A nanobody against a UPF0147 family protein

The target was a UPF0147 family protein from Candidatus Naiadarchaeales, possibly a single domain of it.

Target sequence: MAAKIKVNLINPKVNEIINSLSELIYDQNATQIIRNGALKITNALSNGNGSIEKRKNIALQVLEEMVSDNNLDMRTRTILFSTITLVESLSAE

The site was a mostly helical surface. The starting binder was a 121-residue nanobody, numbered here sequentially rather than by an antibody scheme.

Starting sequence: QVQLVESGGGSVQAGGSLRLSCAASGYTSSIYSMAWFRQAPGKGDERVAVIMIRSGSTNYADSVKGRFTISQDNAKNTVYLQMNSLKPEDTALYYCASLAPDSSGVVRLNWGQGTQVTVSS

Predicted starting complex, target first:
């Protein structure tokens, strides 16, 4: 049961989330806070312990902290909100 | 540990071509993405190209679209940057980056040391 829930790179939704996060990680204009947040989410979804729901909630907490920054440009804010939508749609496979 | 080694740099006249390689080693699992960056003297780093290893999707800086091509050889954990129609403004230190798990399974952003490309007019 737990092995079937383990999130990996084969899951198309997780791959889509990692692709979005890679845009932030490689963005030369991203702050270190945004870059580190994106890495933290990537680790939670691809390398974290526990159920997919637990790791999803960790990812959402980090995303909510990132979007609360009043100094985000609109492009980064848009990427973060679309990433939240993808993470919220994540389910066990 | 994870290592990235660039090769293929050198000097070339404007209009010429070069092909860079970035060989990745020390990975215990699949690389998520790899990228090429460049740093010209007195300028900040520029992201030149990105490839998502599993999907093959690519993204390029506007300054190089149509001239540069990023590609991969998954069997060798190697990406290439084919650089055609080179211009003097392409002169820079080119280096690669990867997003991949380390030996402990922690996803990290890794950097190579770079290879110099010099384009003379």
């Amino acid at each position: 049961m737990a092995a079937k829930i383990k999130v990996n790179l084969i899951n198309p939704k997780v791959n889509e989330i990692i692709n979005s996060l890679s845009e932030l990680i490689y963005d030369q204009n991203a702050t270190q806070i945004i870059r580190n947040g994106a890495l933290k989410i990537t680790n939670a979804l691809s390398n974290g312990n526990g159920s997919i729901e637990k790791r999803k909630n960790i990812a959402l907490q980090v995303l909510e902290e990132m979007v609360s920054d009043n100094n985000l440009d609109m492009r980064t804010r848009t990427i973060l909100f679309s990433t939240i939508t993808l993470v919220e749609s994540l389910s066990a496979e | 540990q994870v290592q990235l080694v660039e090769s293929g740099g050198g000097s070339v006249q404007a209009g010429g071509s070069l092909r860079l390689s970035c060989a990745a080693s020390g990975y215990t699992s699949s690389i998520y993405s790899m990228a090429w960056f460049r740093q010209a003297p007195g300028k900040g780093d520029e992201r030149v190209a990105v490839i998502m290893i599993r999907s093959g999707s690519t993204n390029y800086a506007d300054s190089v679209k149509g001239r540069f091509t990023i590609s991969q050889d998954n069997a060798k954990n190697t990406v290439y940057l084919q650089m055609n129609s080179l211009k003097p403004e392409d002169t820079a230190l080119y280096y690669c980056a990867s997003l991949a798990p380390d030996s402990s399974g922690v996803v990290r952003l890794n950097w190579g040391q770079g290879t110099q490309v010099t384009v003379s007019s």

Every structure and effect described here came from computer prediction, and none was measured. Each candidate carried one or two swaps in the binder and was compared with the incumbent, the best design up to that point.

With S33G in CDR1 and R54Q in CDR2, predicted binding was far poorer. Binder S33 had packed against and hydrogen-bonded to target Y26, while binder R54 had bonded to the backbone of target L9. Glycine removed a hydroxyl and glutamine shortened the reach, but the candidate had no reliable pose to show which mattered.

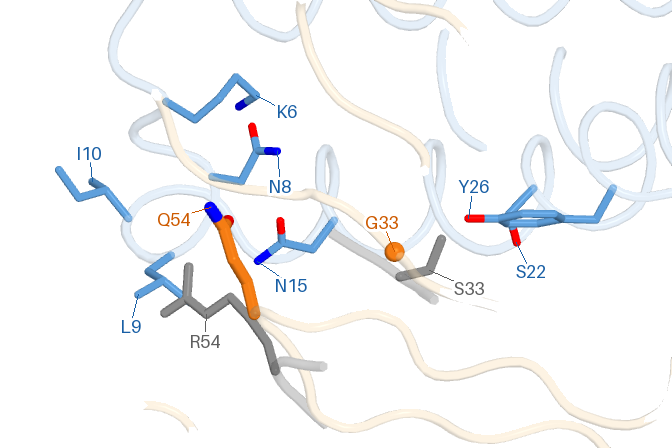
S33G and R54Q near target L9 and Y26, with old side chains gray, new ones orange and target residues blue. Here and below, any dashes link polar atoms that lie close in one sampled model; the text goes by what most predictions agree on, which may be fewer bonds.

The L99T and L109I variant, changed in CDR3, was predicted to bind far worse. Both leucines had rested on target I25, and both had contacted target Y26. No convincing complex emerged, perhaps because side chains that branch near the backbone fitted this hydrophobic patch poorly.

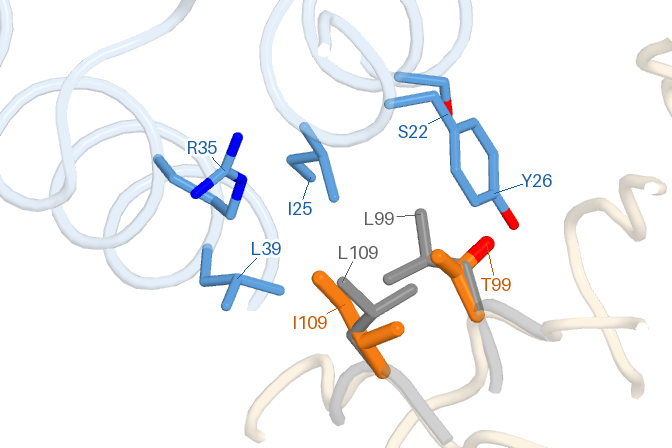
L99T and L109I laid onto the earlier pose, near target I25 and Y26.

By the model's reckoning, S33H with M52N made a much weaker binder. CDR2 residue M52 had lain against target N19 and S22. The new pose was uncertain. Histidine may have crowded target Y26, though the pair could not separate that from losing methionine.

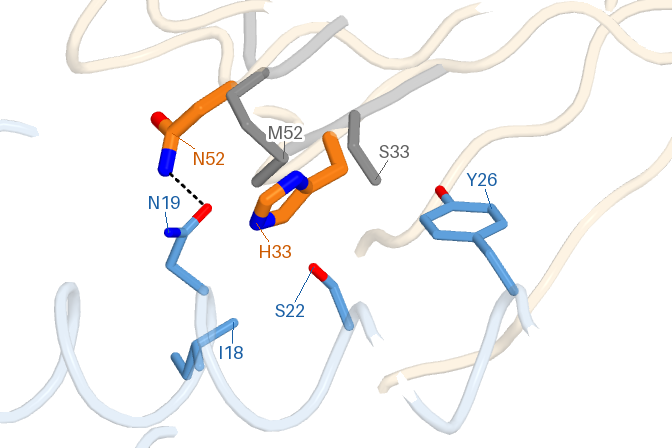
S33H and M52N near target N19, S22 and Y26.

Making Y32F and A35L in CDR1 was expected to weaken binding greatly. Binder Y32 had touched target I18 and hydrogen-bonded to target S46, and binder A35 had sat against target Y26. One swap deleted a hydroxyl and the other added bulk, and without a dependable pose neither could be singled out.

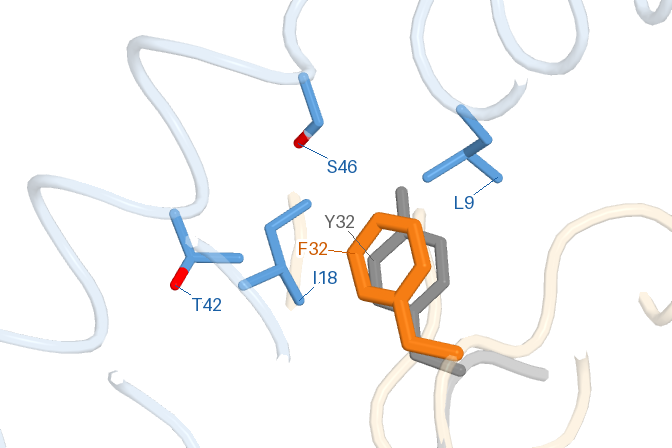
Y32F near target L9, I18, T42 and S46.

The P101F variant was predicted to bind worse. This CDR3 proline had made no steady target contact, and the candidate could not be placed confidently, so contacts offered no explanation.

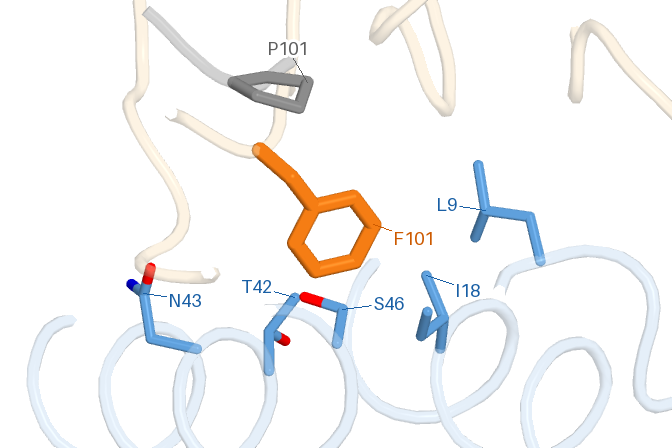
P101F laid onto the earlier pose, near target L9, I18 and S46.

The model rated S57V with V107I about level with the incumbent. CDR2 position 57 had no lasting contact either way. In CDR3, isoleucine kept valine's packing on target T42 and N43 and its backbone bond to N43, and also reached target N47, with no evident gain. The starting design stayed in place.

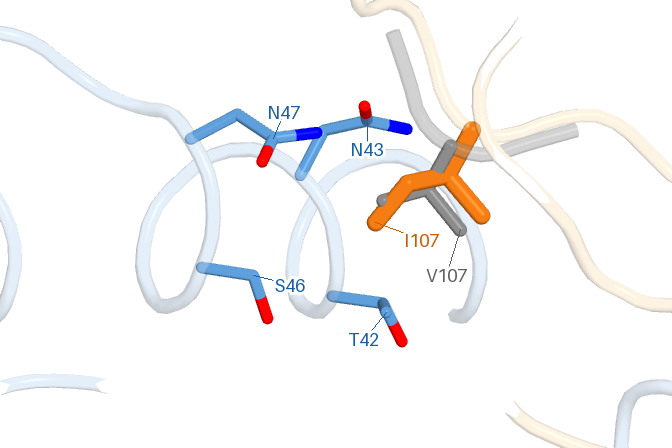
V107I near target T42, N43 and N47.

With M52N and R54Y, binding was expected to be better. Binder N52 traded methionine's packing for a hydrogen bond to target N15. Binder Y54 still bonded to the backbone of target L9 and added packing on target L9, I10 and N15. An amide facing an amide and a ring against aliphatic side chains were both plausible gains. The pair became the incumbent, which also showed that N52 was acceptable in this company.

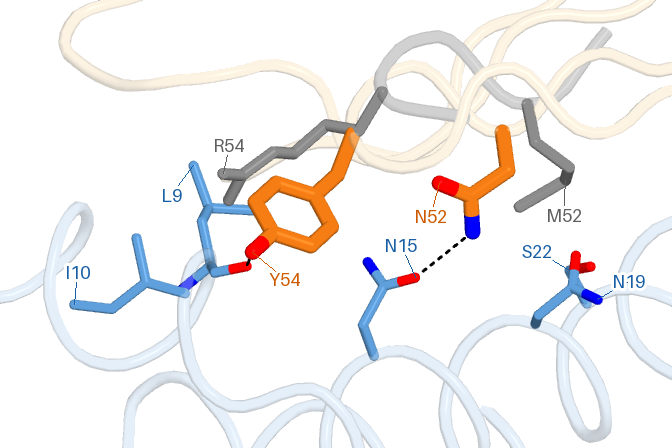
M52N and R54Y near target L9, I10, N15 and N19.

The S98M and L99K variant was predicted to bind far worse, and had no trustworthy pose. CDR3 residue S98 had only grazed target Y26. Lysine put a charge where leucine had covered target I25, a likely cost, although the larger methionine could also have interfered.

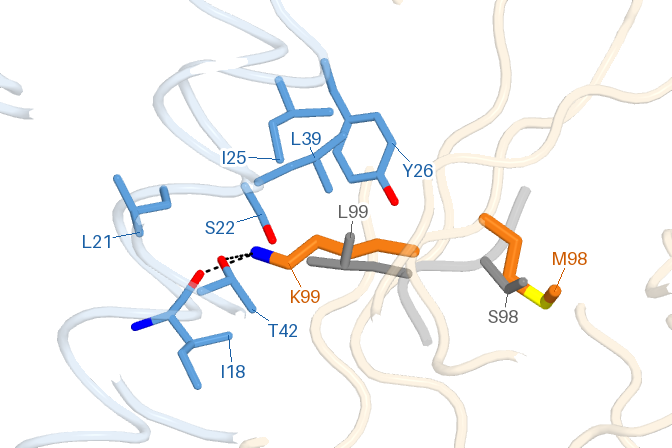
S98M and L99K near target I25, Y26 and L39.

By the model's reckoning, Y32L made a stronger binder. In the incumbent, the tyrosine had contacted target L9, I18, T42 and S46, with a hydrogen bond to S46. Leucine kept only I18. Binder L99 gained packing on target Y26, while binder V107 lost target T42. The smaller side chain may have let the loops settle better, and the hydrogen bond appeared dispensable. Y32L was carried forward.

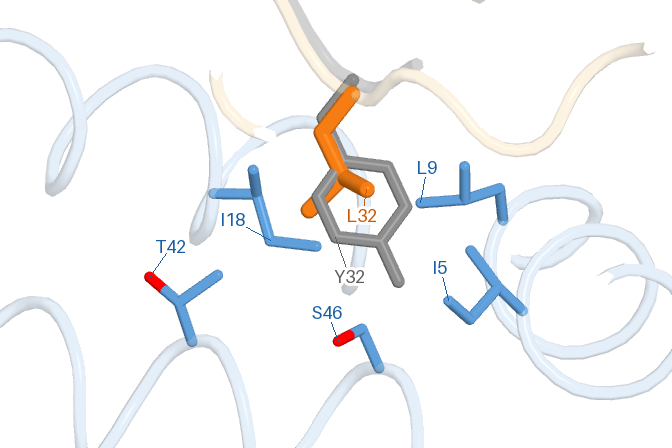
Y32L near target L9, I18, T42 and S46.

After S30G, binding was expected to be comparable. This CDR1 serine had just brushed target I5 and glycine made no steady contact, so little seemed to be at stake. The incumbent stood.

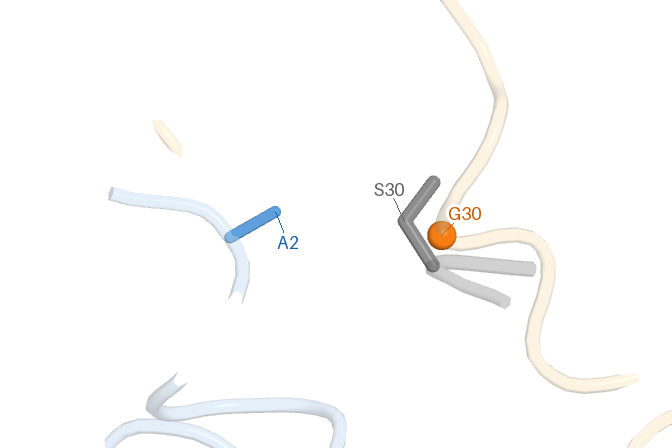
S30G near target A2.

The variant with S33M and the CDR3 swap A97L was predicted to bind far worse. Both new side chains packed on target Y26, but position 33 lost its hydrogen bonds to that residue and binder L99 lost its packing there. Binder N59 also lost a bond to target E23. New contacts with target N19 and T42 did not compensate, suggesting that bulk around Y26 was no substitute for a precise fit.

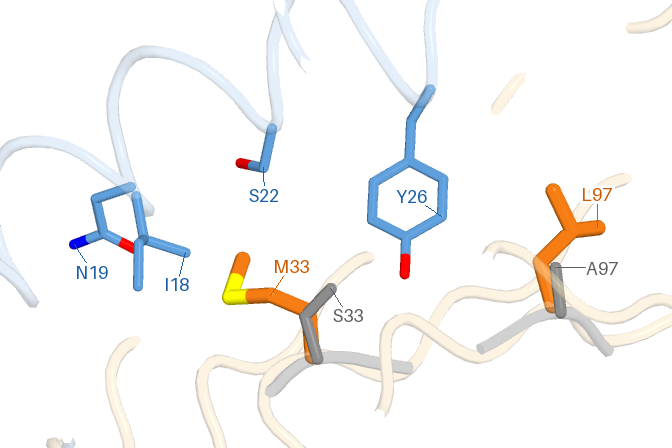
S33M and A97L near target S22 and Y26.

The model judged D102M with V107N a much weaker binder. CDR3 position 102 had no steady contact before or after. Binder N107 kept the backbone bond and added hydrogen bonds to target N43 and S46, but gave up valine's packing. Binder S33 gained packing on target Y26, while binder Y54 and L99 lost theirs on target I10 and Y26 respectively. The new bonds may not have repaid the cost of stripping water from an amide, or D102 may have supported the loop.

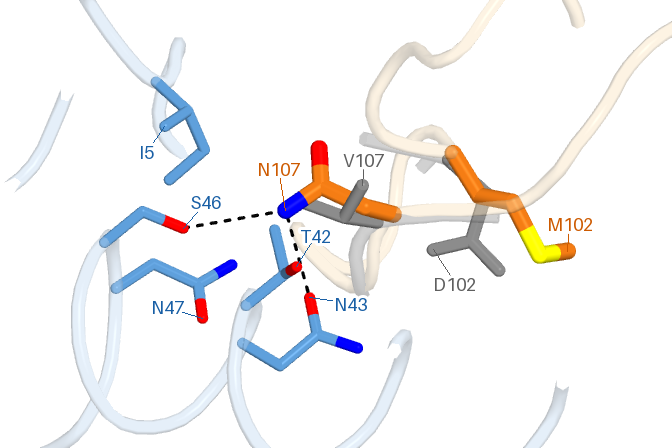
D102M and V107N near target T42, N43 and S46.

With S30G and P101F together, computed binding was better. Binder G30 again had no steady contact. Proline 101 had by now come to rest on target I5, and phenylalanine spanned both I5 and target S46. Binder S33 gained packing on target Y26, while binder R47 lost it and binder N59 lost its bond to target E23. Since S30G alone had been neutral, the ring was the likelier contributor, but its earlier setback implied a dependence on context. The smaller L32 may have made room, or G30 may have helped. Both swaps joined the incumbent.

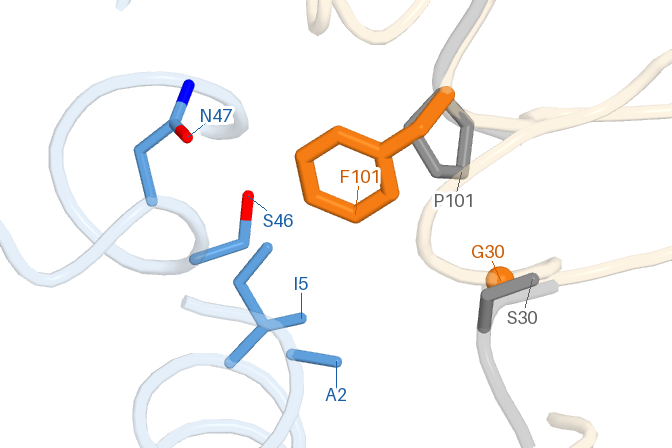
S30G and P101F near target I5, S46 and N47.

The S55T and F101R variant was predicted to bind far worse. CDR2 position 55 lost its faint touch on target N15 and N19. Arginine still reached target I5 and hydrogen-bonded to target N47, but no longer packed on target S46. A flexible, charged chain may have covered this spot less well than a ring.

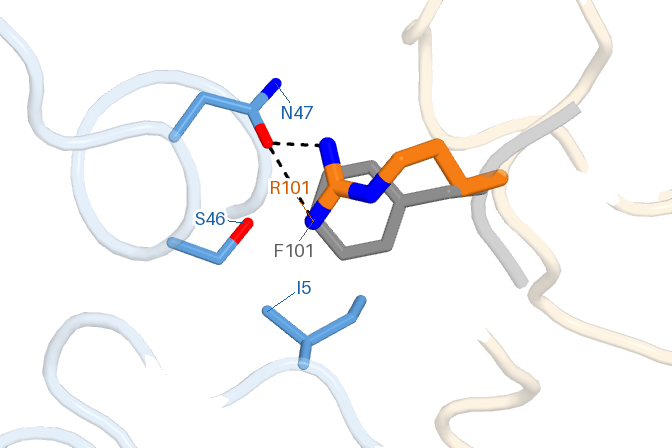
F101R near target I5, S46 and N47.

By the model's reckoning, S55H with A97W made a weaker binder. Histidine packed on target N15, E16 and N19, binder S57 gained a bond to N19, and tryptophan met target Y26 as alanine had. The added contacts did not explain the decline, though crowding at position 97 would fit the earlier A97L candidate too.

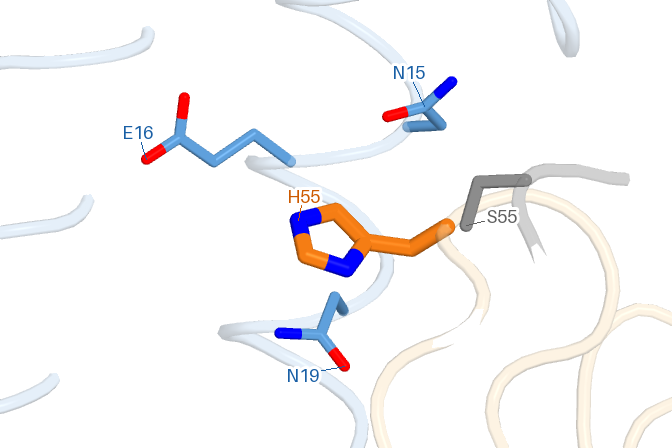
S55H near target N15, E16 and N19.

Making V50I and F101M was expected to weaken binding. CDR2 position 50 stayed against target Y26. Methionine lost phenylalanine's packing on target I5 and only skimmed target L9 and S46, although binder V107 picked up target L39 and T42. Losing the ring was a plausible cause, but V50I was never tested alone.

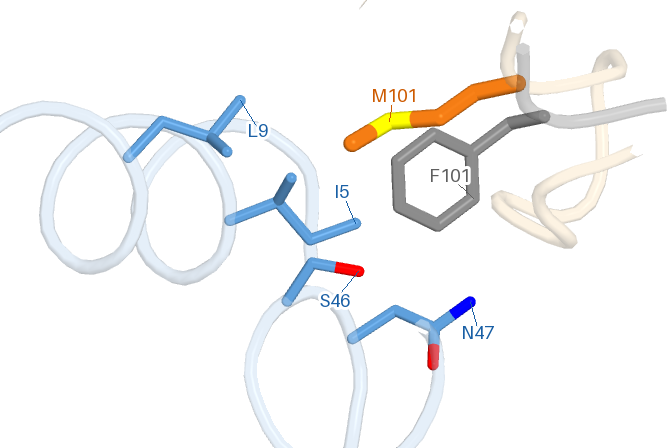
F101M near target I5, L9 and S46.

The best design overall carried S30G, Y32L, M52N, R54Y and P101F. It was predicted to bind far better than the start, through a confidently modelled interface.

Final sequence: QVQLVESGGGSVQAGGSLRLSCAASGYTSGILSMAWFRQAPGKGDERVAVINIYSGSTNYADSVKGRFTISQDNAKNTVYLQMNSLKPEDTALYYCASLAFDSSGVVRLNWGQGTQVTVSS

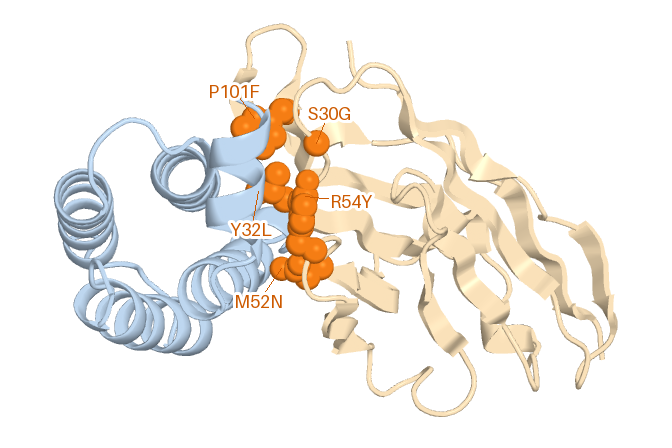
The final complex, with the target pale blue, the binder pale orange and side chains changed from the start as orange spheres.

The predictions favored a close fit around target Y26. Binder S33 hydrogen-bonded to it, A35, F37, V50 and A97 packed around it, and L99 and L109 covered both it and target I25. Beyond that core they favored leucine at binder position 32 against target L9 and I18, and asparagine at 52 bonding to target N15 and N19. Aromatic rings were preferred at binder 54, on target L9, and, with the other swaps present, at 101, on target I5 and S46. Binder G105 and V107 made backbone bonds to target N47 and N43, with valine or isoleucine suiting position 107. Framework D45 touched target Q28, while framework R47 lay near the like-charged target R75, a possible repulsion that went untested.

The predictions disfavored replacing binder S33 or L99, enlarging A35 or A97, and putting a polar side chain at 107 or a charge at 101, although all of that evidence came from paired swaps. Extra contacts and hydrogen bonds were not enough in themselves to improve predicted binding.